# A nanobody interface on a DUF3562 domain-containing protein

The starting design is a nanobody that rests its three CDR loops against a largely helical surface of a DUF3562 domain-containing protein from Intrasporangiaceae. Every structure, gain, loss and neutral result described here is computed rather than measured.

Target sequence: MPADPADHPRPDVDAGPEPGPVEQERQALTHVYARLAERFPSVDPTVIEAAVRLEHVHLDGPIRDYVPVLVEHAARDRIAAFASRGPEADEPV

Starting nanobody: QVQLQESGGGLVQAGSSLRLACAATGSVFNIARMGWYRQAPGKQRGMVAIIYSFGLIKYADSVKGRFTISRDNAKNTVYLQMNSLKPEDTATYYCHAIQLIIRGRRVSLLSYWGQGTQVTVSS

Computed backbone of the complex, before any changes:
């Protein structure tokens, strides 16, 4: 289905002249959400946010350069598994 | 826990505007979605407008172009600007929020509803 015209990103209200590393990471994750929502249009956006937040919370090391890429990759795989439906989607770990 | 408090309802003439507000208080973290639903007597509760934390917005077809949802993340408050009100918009308007709780490798979704605010639009 075509994208809803109401689907638009919020203005970046946290940016000063040069956003710091934490804010840059947060802004990059906003784009991760948008790309994943586009890739999985039948998946409830709350599921997409849950996957992204779950993967992000477990990346707590001091090297941050690849965090958005790692989050997107891992979240995409998790959402894809959820969307395929099957016994593994309910498997306790 | 999260508590939701609606405000801004009232009785207005058709064609008028109202602005609803819903403030979230308590343990307000990881609020993935907030929105407005409405229920008229004898009808099922229906979605009006929802906004996700990353900025995606969805509207019911019956309100597109007339209603605008917005969110102030710093205050954990969502607003519904309702323009060009019609008698068909008469309903109790409820705020709804979904909170994500992450424990280890599991995510739980918690749902919260406000008490509702009445909007009455007379012809």

Numbering is sequential along each chain, and residues belong to the nanobody unless marked as the target's. In CDR1, N30 hydrogen-bonds to target R53 and A32 lies against target E49. In CDR2, Y52, F54 and L56 gather around target P45, while S53 hydrogen-bonds to target E49. CDR3 spreads L100, I102 and V107 over target E49, A50, R53 and L54, and the G104 backbone bonds to target H58. Each step applies one or more swaps to the best design so far and is judged against it.

## CDR2 beside target Y33 and P45

Step 1 makes F54→G, removing a ring that rests on target Y33 and P45. Computed binding goes down, and the swap is dropped. Glycine only grazes target Y33 and E49, so lost nonpolar contact is the likely cost.

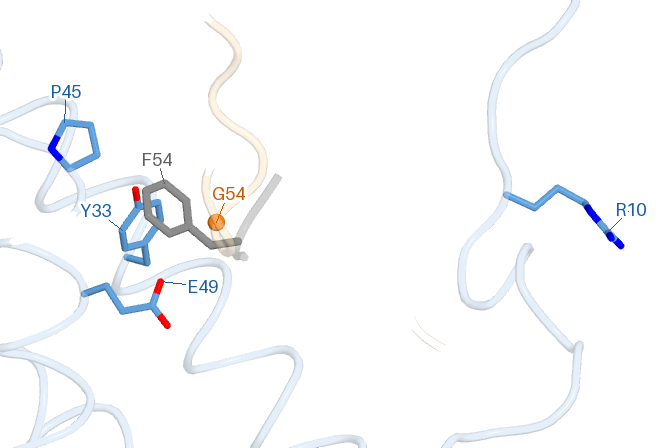
F54→G near target Y33, P45 and E49, with the old side chain in gray, the new residue in orange and target residues in blue. These views use one predicted model apiece and draw its polar contacts as dashes; the description keeps to bonds found in a majority of the models.

Step 2 pairs Y52→N, at a tyrosine lying against target P45, with Y59→R, which has no lasting target contact. The pair comes out ahead in the prediction and is kept. The nanobody shifts: N52 hydrogen-bonds to target Y33 and lies against target E49, while R59 stays uninvolved. F54 and L56 leave target P45 and N30 loses its bond, but new hydrogen bonds link the I31 backbone to target R53, R33 to target T46, and the S53 backbone to target E49. The smaller asparagine plausibly permits this seating, although it is not tested alone.

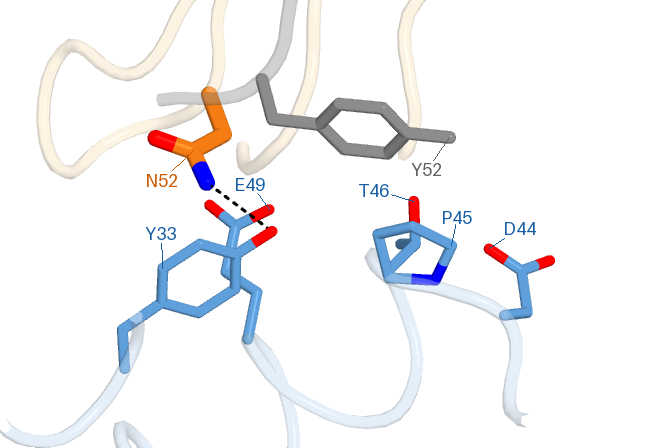
Y52→N with target Y33, P45, T46 and E49.

## CDR3 and CDR2 along the helix

Step 3 tries L109→M at a CDR3 leucine touching target T46. Computed binding is essentially unchanged, and leucine stays. Methionine also reaches target V47, apparently to little benefit.

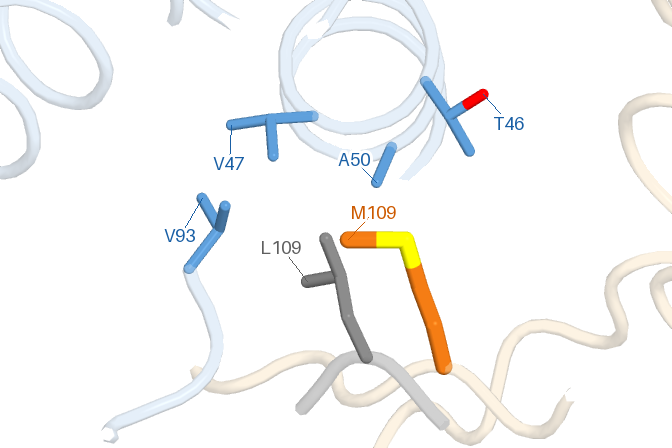
L109→M with target T46, V47 and A50.

Step 4 combines F54→M, L100→V and G104→S. F54 now sits among target L29, T30, Y33, E49, V52 and R53; L100 covers target A50 and R53; G104 bonds to target H58. The combination is computed to be unfavorable and is discarded. In a shifted pose, M54 gains a backbone bond to target R26 but leaves target L29 and R53, V100 keeps only target A50, and S104 loses the histidine bond. Any of these losses could contribute.

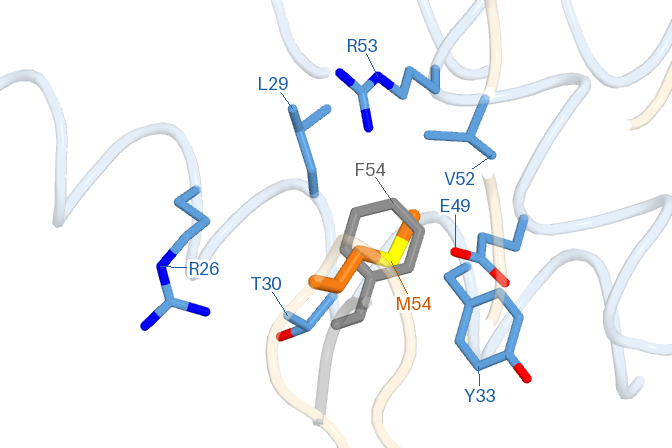
F54→M among target R26, L29, T30, Y33, V52 and R53.

Step 5 makes R105→P. This CDR3 arginine forms a salt bridge with target E55, leans on target H58, and bonds through its backbone to target R78 despite their like charges. The variant falls far behind in the prediction and is set aside. Proline merely brushes target L54 and R78. Its constrained backbone, lacking an amide hydrogen, probably cannot support the earlier arrangement.

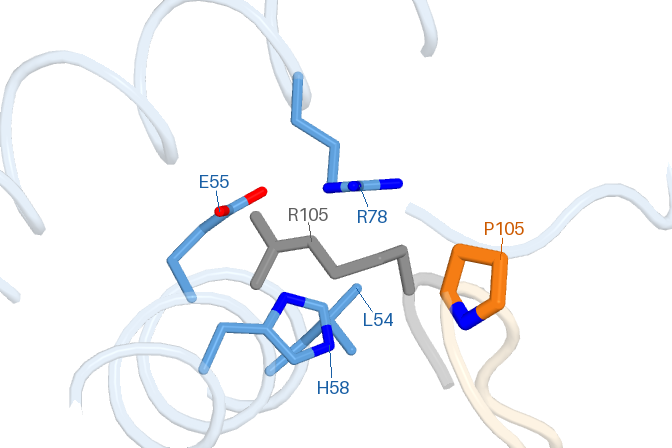
R105→P with target L54, E55, H58 and R78.

Step 6 joins S53→T, at a serine hydrogen-bonded to target E49 and R53, with L100→F, over target A50 and R53. Computed binding drops sharply, and neither swap is kept. The variant cannot be placed reliably, so contacts offer no explanation, though added bulk may crowd the helix.

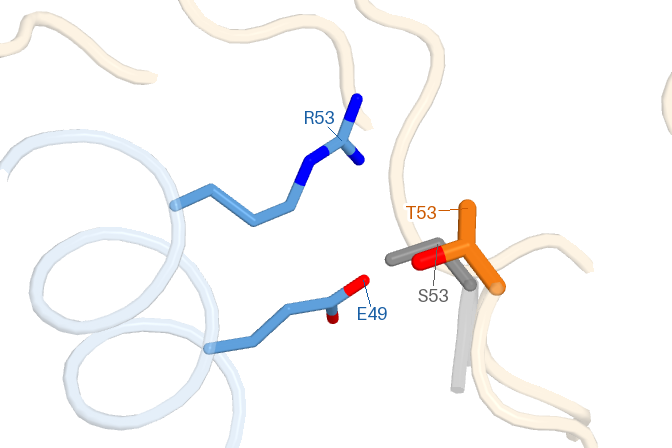
S53→T, laid onto the earlier design's pose, with target E49 and R53.

Step 7 introduces N52→D and L56→D. Both original residues contact target Y33, and N52 also meets target E49. The pair is computed to be strongly unfavorable and is rejected. No dependable pose emerges, but repulsion between the new carboxylates and target E49 is a reasonable guess.

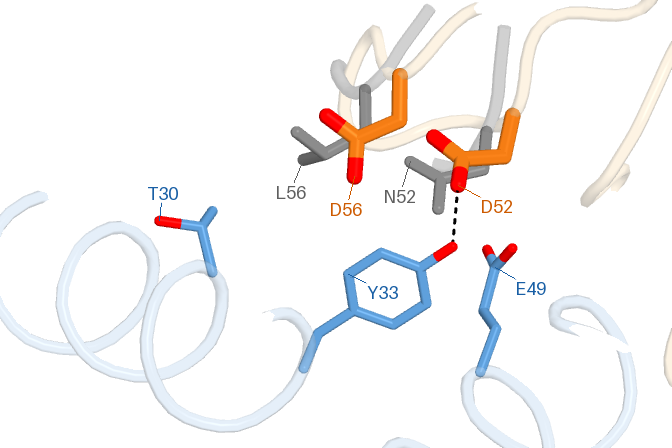
N52→D and L56→D with target T30, Y33 and E49.

Step 8 makes R33→N and V107→E. R33 hydrogen-bonds to target T46, while V107 touches target A50, L54 and V93 and pairs backbones with the last. This variant comes out far behind in the prediction and is dropped. Its placement is uncertain; a charge on a nonpolar patch could be costly, as could shortening R33.

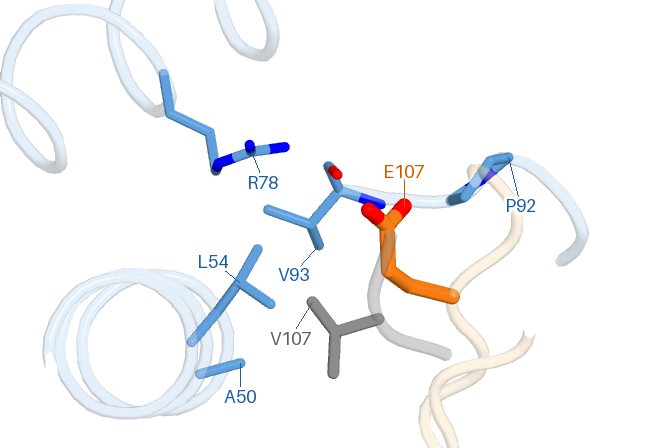
V107→E, overlaid on the earlier design's pose, with target A50, L54 and V93.

## The pocket around position 54 and its flanking contacts

Step 9 tries F54→W in the pocket lined by target L29, T30, Y33, E49, V52 and R53. Computed binding goes up, and tryptophan is carried forward. It touches the same residues, perhaps covering them more fully with its larger ring. Elsewhere, L109 gains target V47 and A50, and R106 approaches the like-charged target R85.

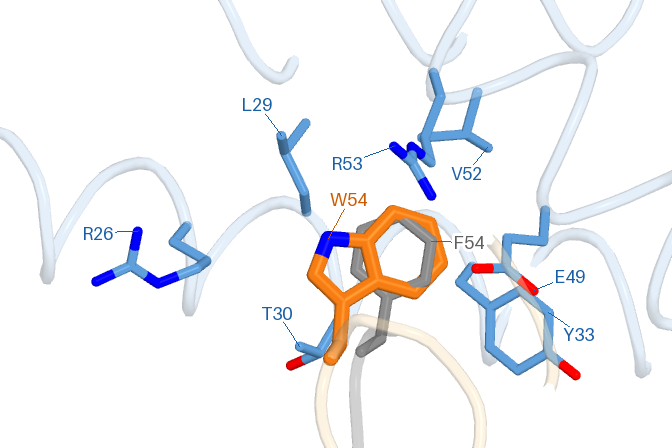
F54→W among target L29, T30, Y33, E49, V52 and R53.

Step 10 alters CDR3 with L100→I, R105→E and L109→Q. L100 touches target A50 and R53, R105 engages target E55, H58 and R78, and L109 covers target T46, V47 and A50. Computed binding falls steeply, and the swaps are discarded. With no trustworthy pose, the cause stays open, although glutamate would be expected to repel target E55 and glutamine to suit a mostly nonpolar patch poorly.

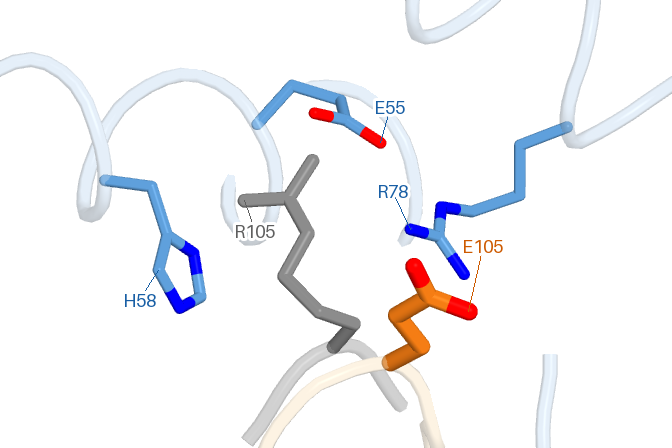
R105→E, laid onto the earlier design's pose, with target E55, H58 and R78.

Step 11 brings together A32→P, S53→R and S108→Q. A32 skims target E49 and R53, S53 hydrogen-bonds to both, and S108 brushes target P92. The set is computed to be highly unfavorable and is not kept. The complex has no well-defined arrangement. Proline may distort CDR1, or the new arginine may be too long and too positive beside target R53.

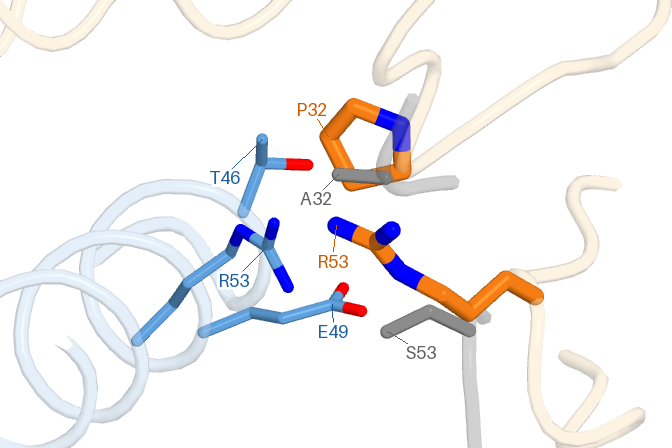
S53→R and A32→P with target T46, E49 and R53.

Step 12 makes W54→F in the pocket and I98→V at a CDR3 residue touching target T46. The pair comes out behind in the prediction, leaving the best design so far unchanged. Both positions keep their partners and N52 regains its bond to target Y33, but R106 loses target P92 and L109 loses target V47. The smaller ring is a plausible cause, given step 9, though valine may contribute.

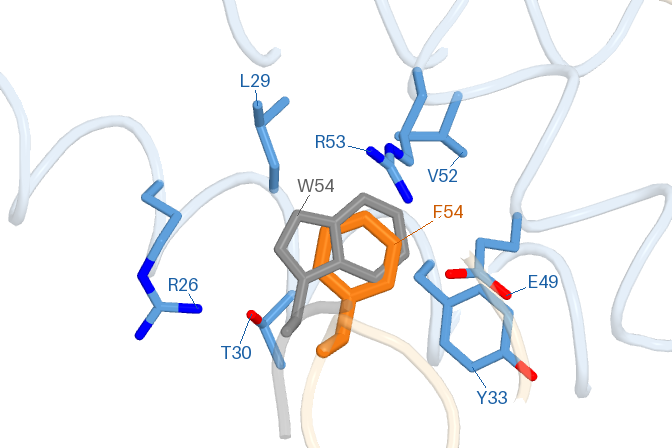
W54→F among target L29, T30, Y33, E49, V52 and R53.

Step 13 combines the same pocket swap, W54→F, with L56→A and L109→M. L56 rests on target Y33, and L109 on target T46, V47 and A50. The combination is computed to be favorable and becomes the best design so far. F54 keeps the pocket contacts, A56 still meets target Y33, and M109 covers target T46 and V47. The R33 backbone now bonds to target E49, N52 bonds to target Y33, and I102 reaches target V57, while I98 leaves target T46 and R106 withdraws from target R85 and P92. Since neither phenylalanine nor M109 helped earlier, the small alanine may be what lets the loops settle, but no variant isolates it.

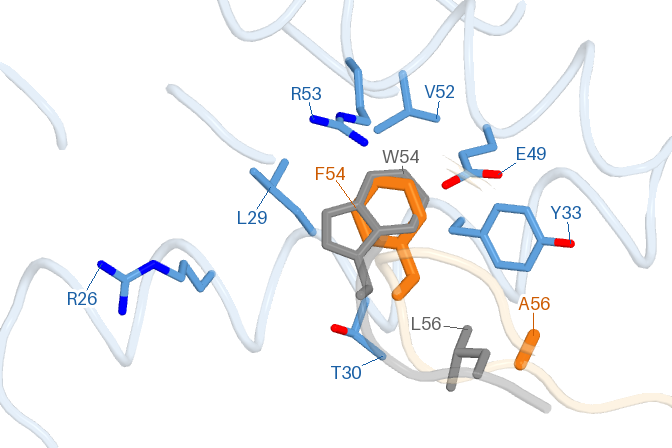
W54→F and L56→A with target L29, T30, Y33, E49 and V52.

## CDR3 between the helix and the target's tail

Step 14 pairs G55→N, at a CDR2 position without a stable contact, with R105→K, at the arginine engaging target E55, H58 and R78. The prediction is about level, and neither is adopted. N55 grazes target R26, and K105 retains only the backbone bond to target R78. The salt bridge thus appears dispensable, which supports a backbone explanation for proline's effect.

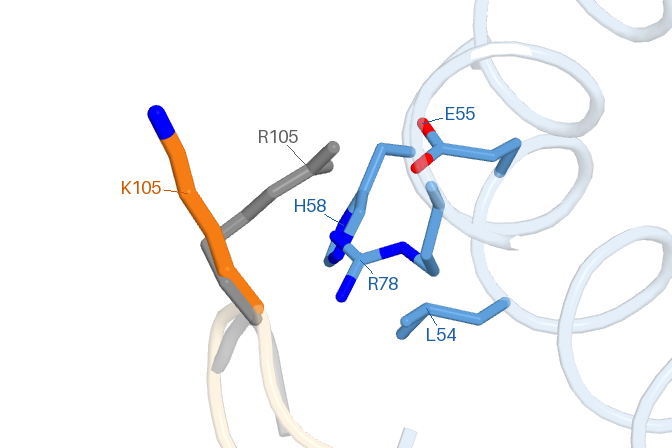
R105→K with target L54, E55, H58 and R78.

Step 15 makes V107→Y and S108→G. V107 touches target A50 and pairs backbones with target V93, while S108 lightly meets target P92. Computed binding holds roughly steady, and the earlier residues stay. Y107 keeps only target A50 and G108 skims target V93, suggesting that pairing with the tail is not essential.

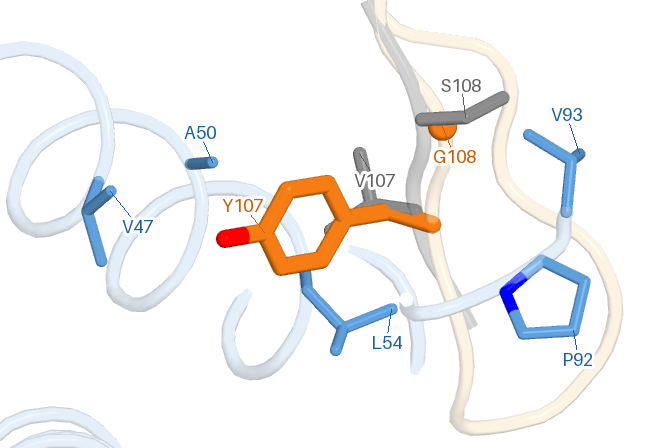
V107→Y and S108→G with target A50, L54, P92 and V93.

Step 16 tries L100→W, over target A50 and R53, with V107→M, beside target A50 and V93. The variant lands far behind in the prediction and is dropped. W100 adds target L54 and M107 loses target V93. The pose also shifts: the S53 backbone gains a bond to target R53, but I31, A32 and R33 lose their hold on target R53 and E49. Because position 107 tolerated tyrosine, the likelier cause is tryptophan levering CDR1 away.

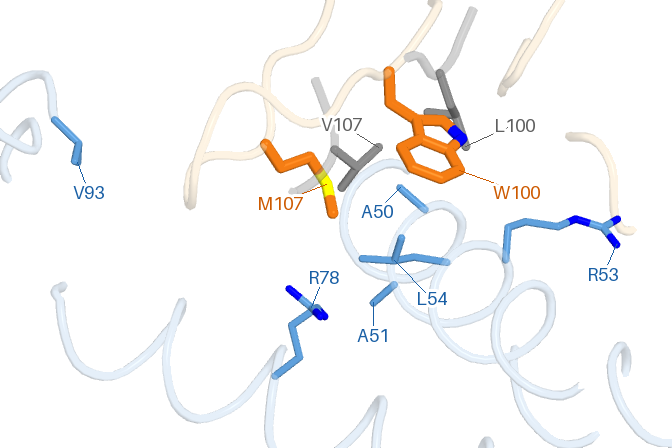
V107→M and L100→W with target A50, R53, L54 and V93.

## Around target E49 and at the rim

Step 17 combines S53→T, at the serine bonded to target E49 and R53, with R59→Y, away from steady contact. The result is computed to be neutral, and the swaps are not retained. Threonine preserves the bonds to target E49 and rests against target R53, while Y59 finds no partner. This points toward L100→F as the burden in step 6 and Y52→N as the benefit in step 2, though the backgrounds differ.

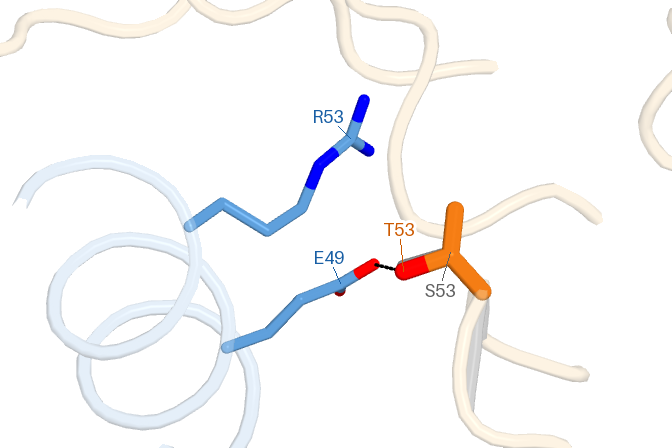
S53→T with target E49 and R53.

Step 18 makes N52→D and A56→L, where both residues contact target Y33 and N52 also lies against target E49. Computed binding goes down by a wide margin, and the pair is rejected. Both still meet target Y33, but D52 puts a negative charge beside target E49. R33 loses its backbone bond to that glutamate and R105 its bond to target H58, although N30 and I98 regain contacts. Repulsion would fit step 7 as well, and the longer leucine may add to the cost.

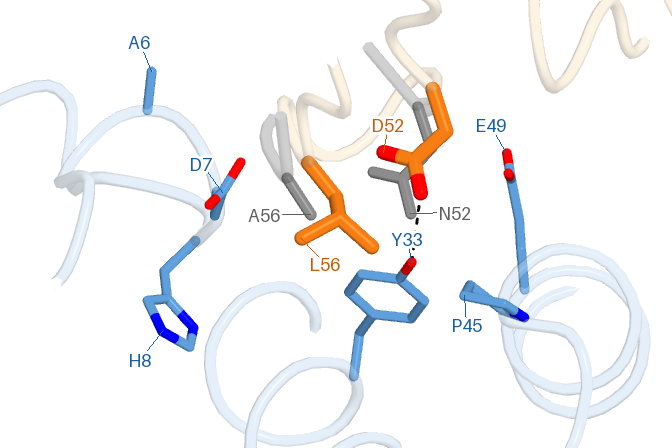
N52→D and A56→L with target Y33, P45 and E49.

Step 19 tries G55→S, which has no regular partner, and S108→A, at the edge of target P92. The prediction scarcely moves, and neither is taken up. S55 stays free and A108 just reaches the same proline, as expected of peripheral positions.

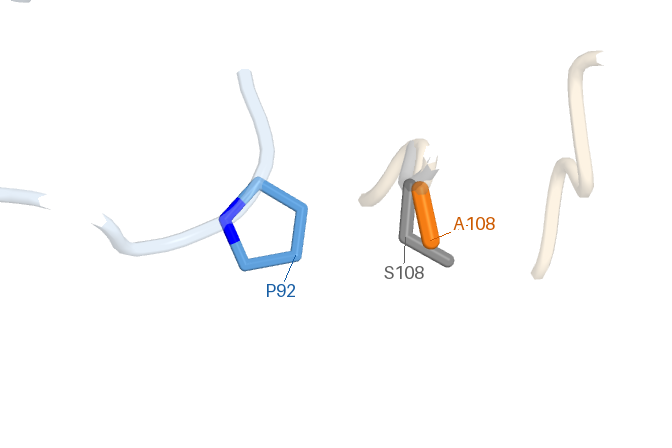
S108→A beside target P92.

## The interface as a whole

The best design overall comes from step 13. It carries Y52→N, L56→A, Y59→R and L109→M, comes out far ahead of the start in the prediction, and has a confidently modelled interface.

Final nanobody: QVQLQESGGGLVQAGSSLRLACAATGSVFNIARMGWYRQAPGKQRGMVAIINSFGAIKRADSVKGRFTISRDNAKNTVYLQMNSLKPEDTATYYCHAIQLIIRGRRVSMLSYWGQGTQVTVSS

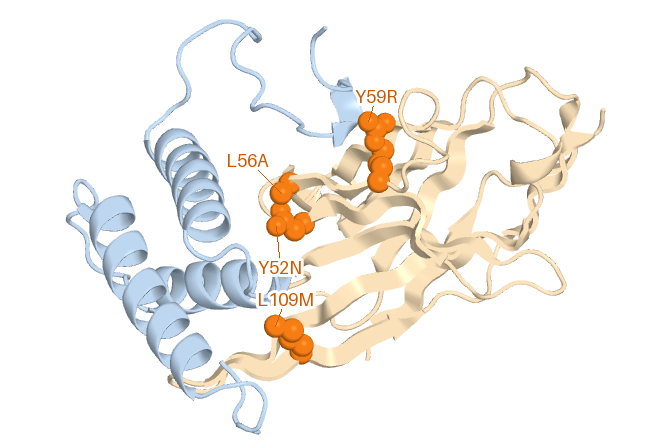
The final complex, with the target in pale blue, the nanobody in pale orange and side chains that differ from the start as orange spheres.

The predictions favor a binder centered on target Y33, E49 and R53. In CDR2, that means a neutral hydrogen-bonding asparagine at 52, a small hydroxyl side chain at 53 and an aromatic ring at 54. Tryptophan leads phenylalanine in the only direct comparison but is untested alongside A56, where a small side chain appears sufficient. CDR1 supports this region through backbone bonds from positions 31 and 33.

In CDR3, the predictions favor leucine at 100 and nonpolar side chains at 102, 107 and 109 along the helix. They also favor keeping the backbone bonds from G104 to target H58 and from arginine or lysine at 105 to target R78. Positions 55, 59 and 108 appear to tolerate modest variation.

The changes to avoid, mostly inferred from combined swaps, are acidic residues near target E49 or E55 or on the nonpolar patch at target A50 and L54, loss of the ring at 54, a bulky aromatic at 100, and proline at 105.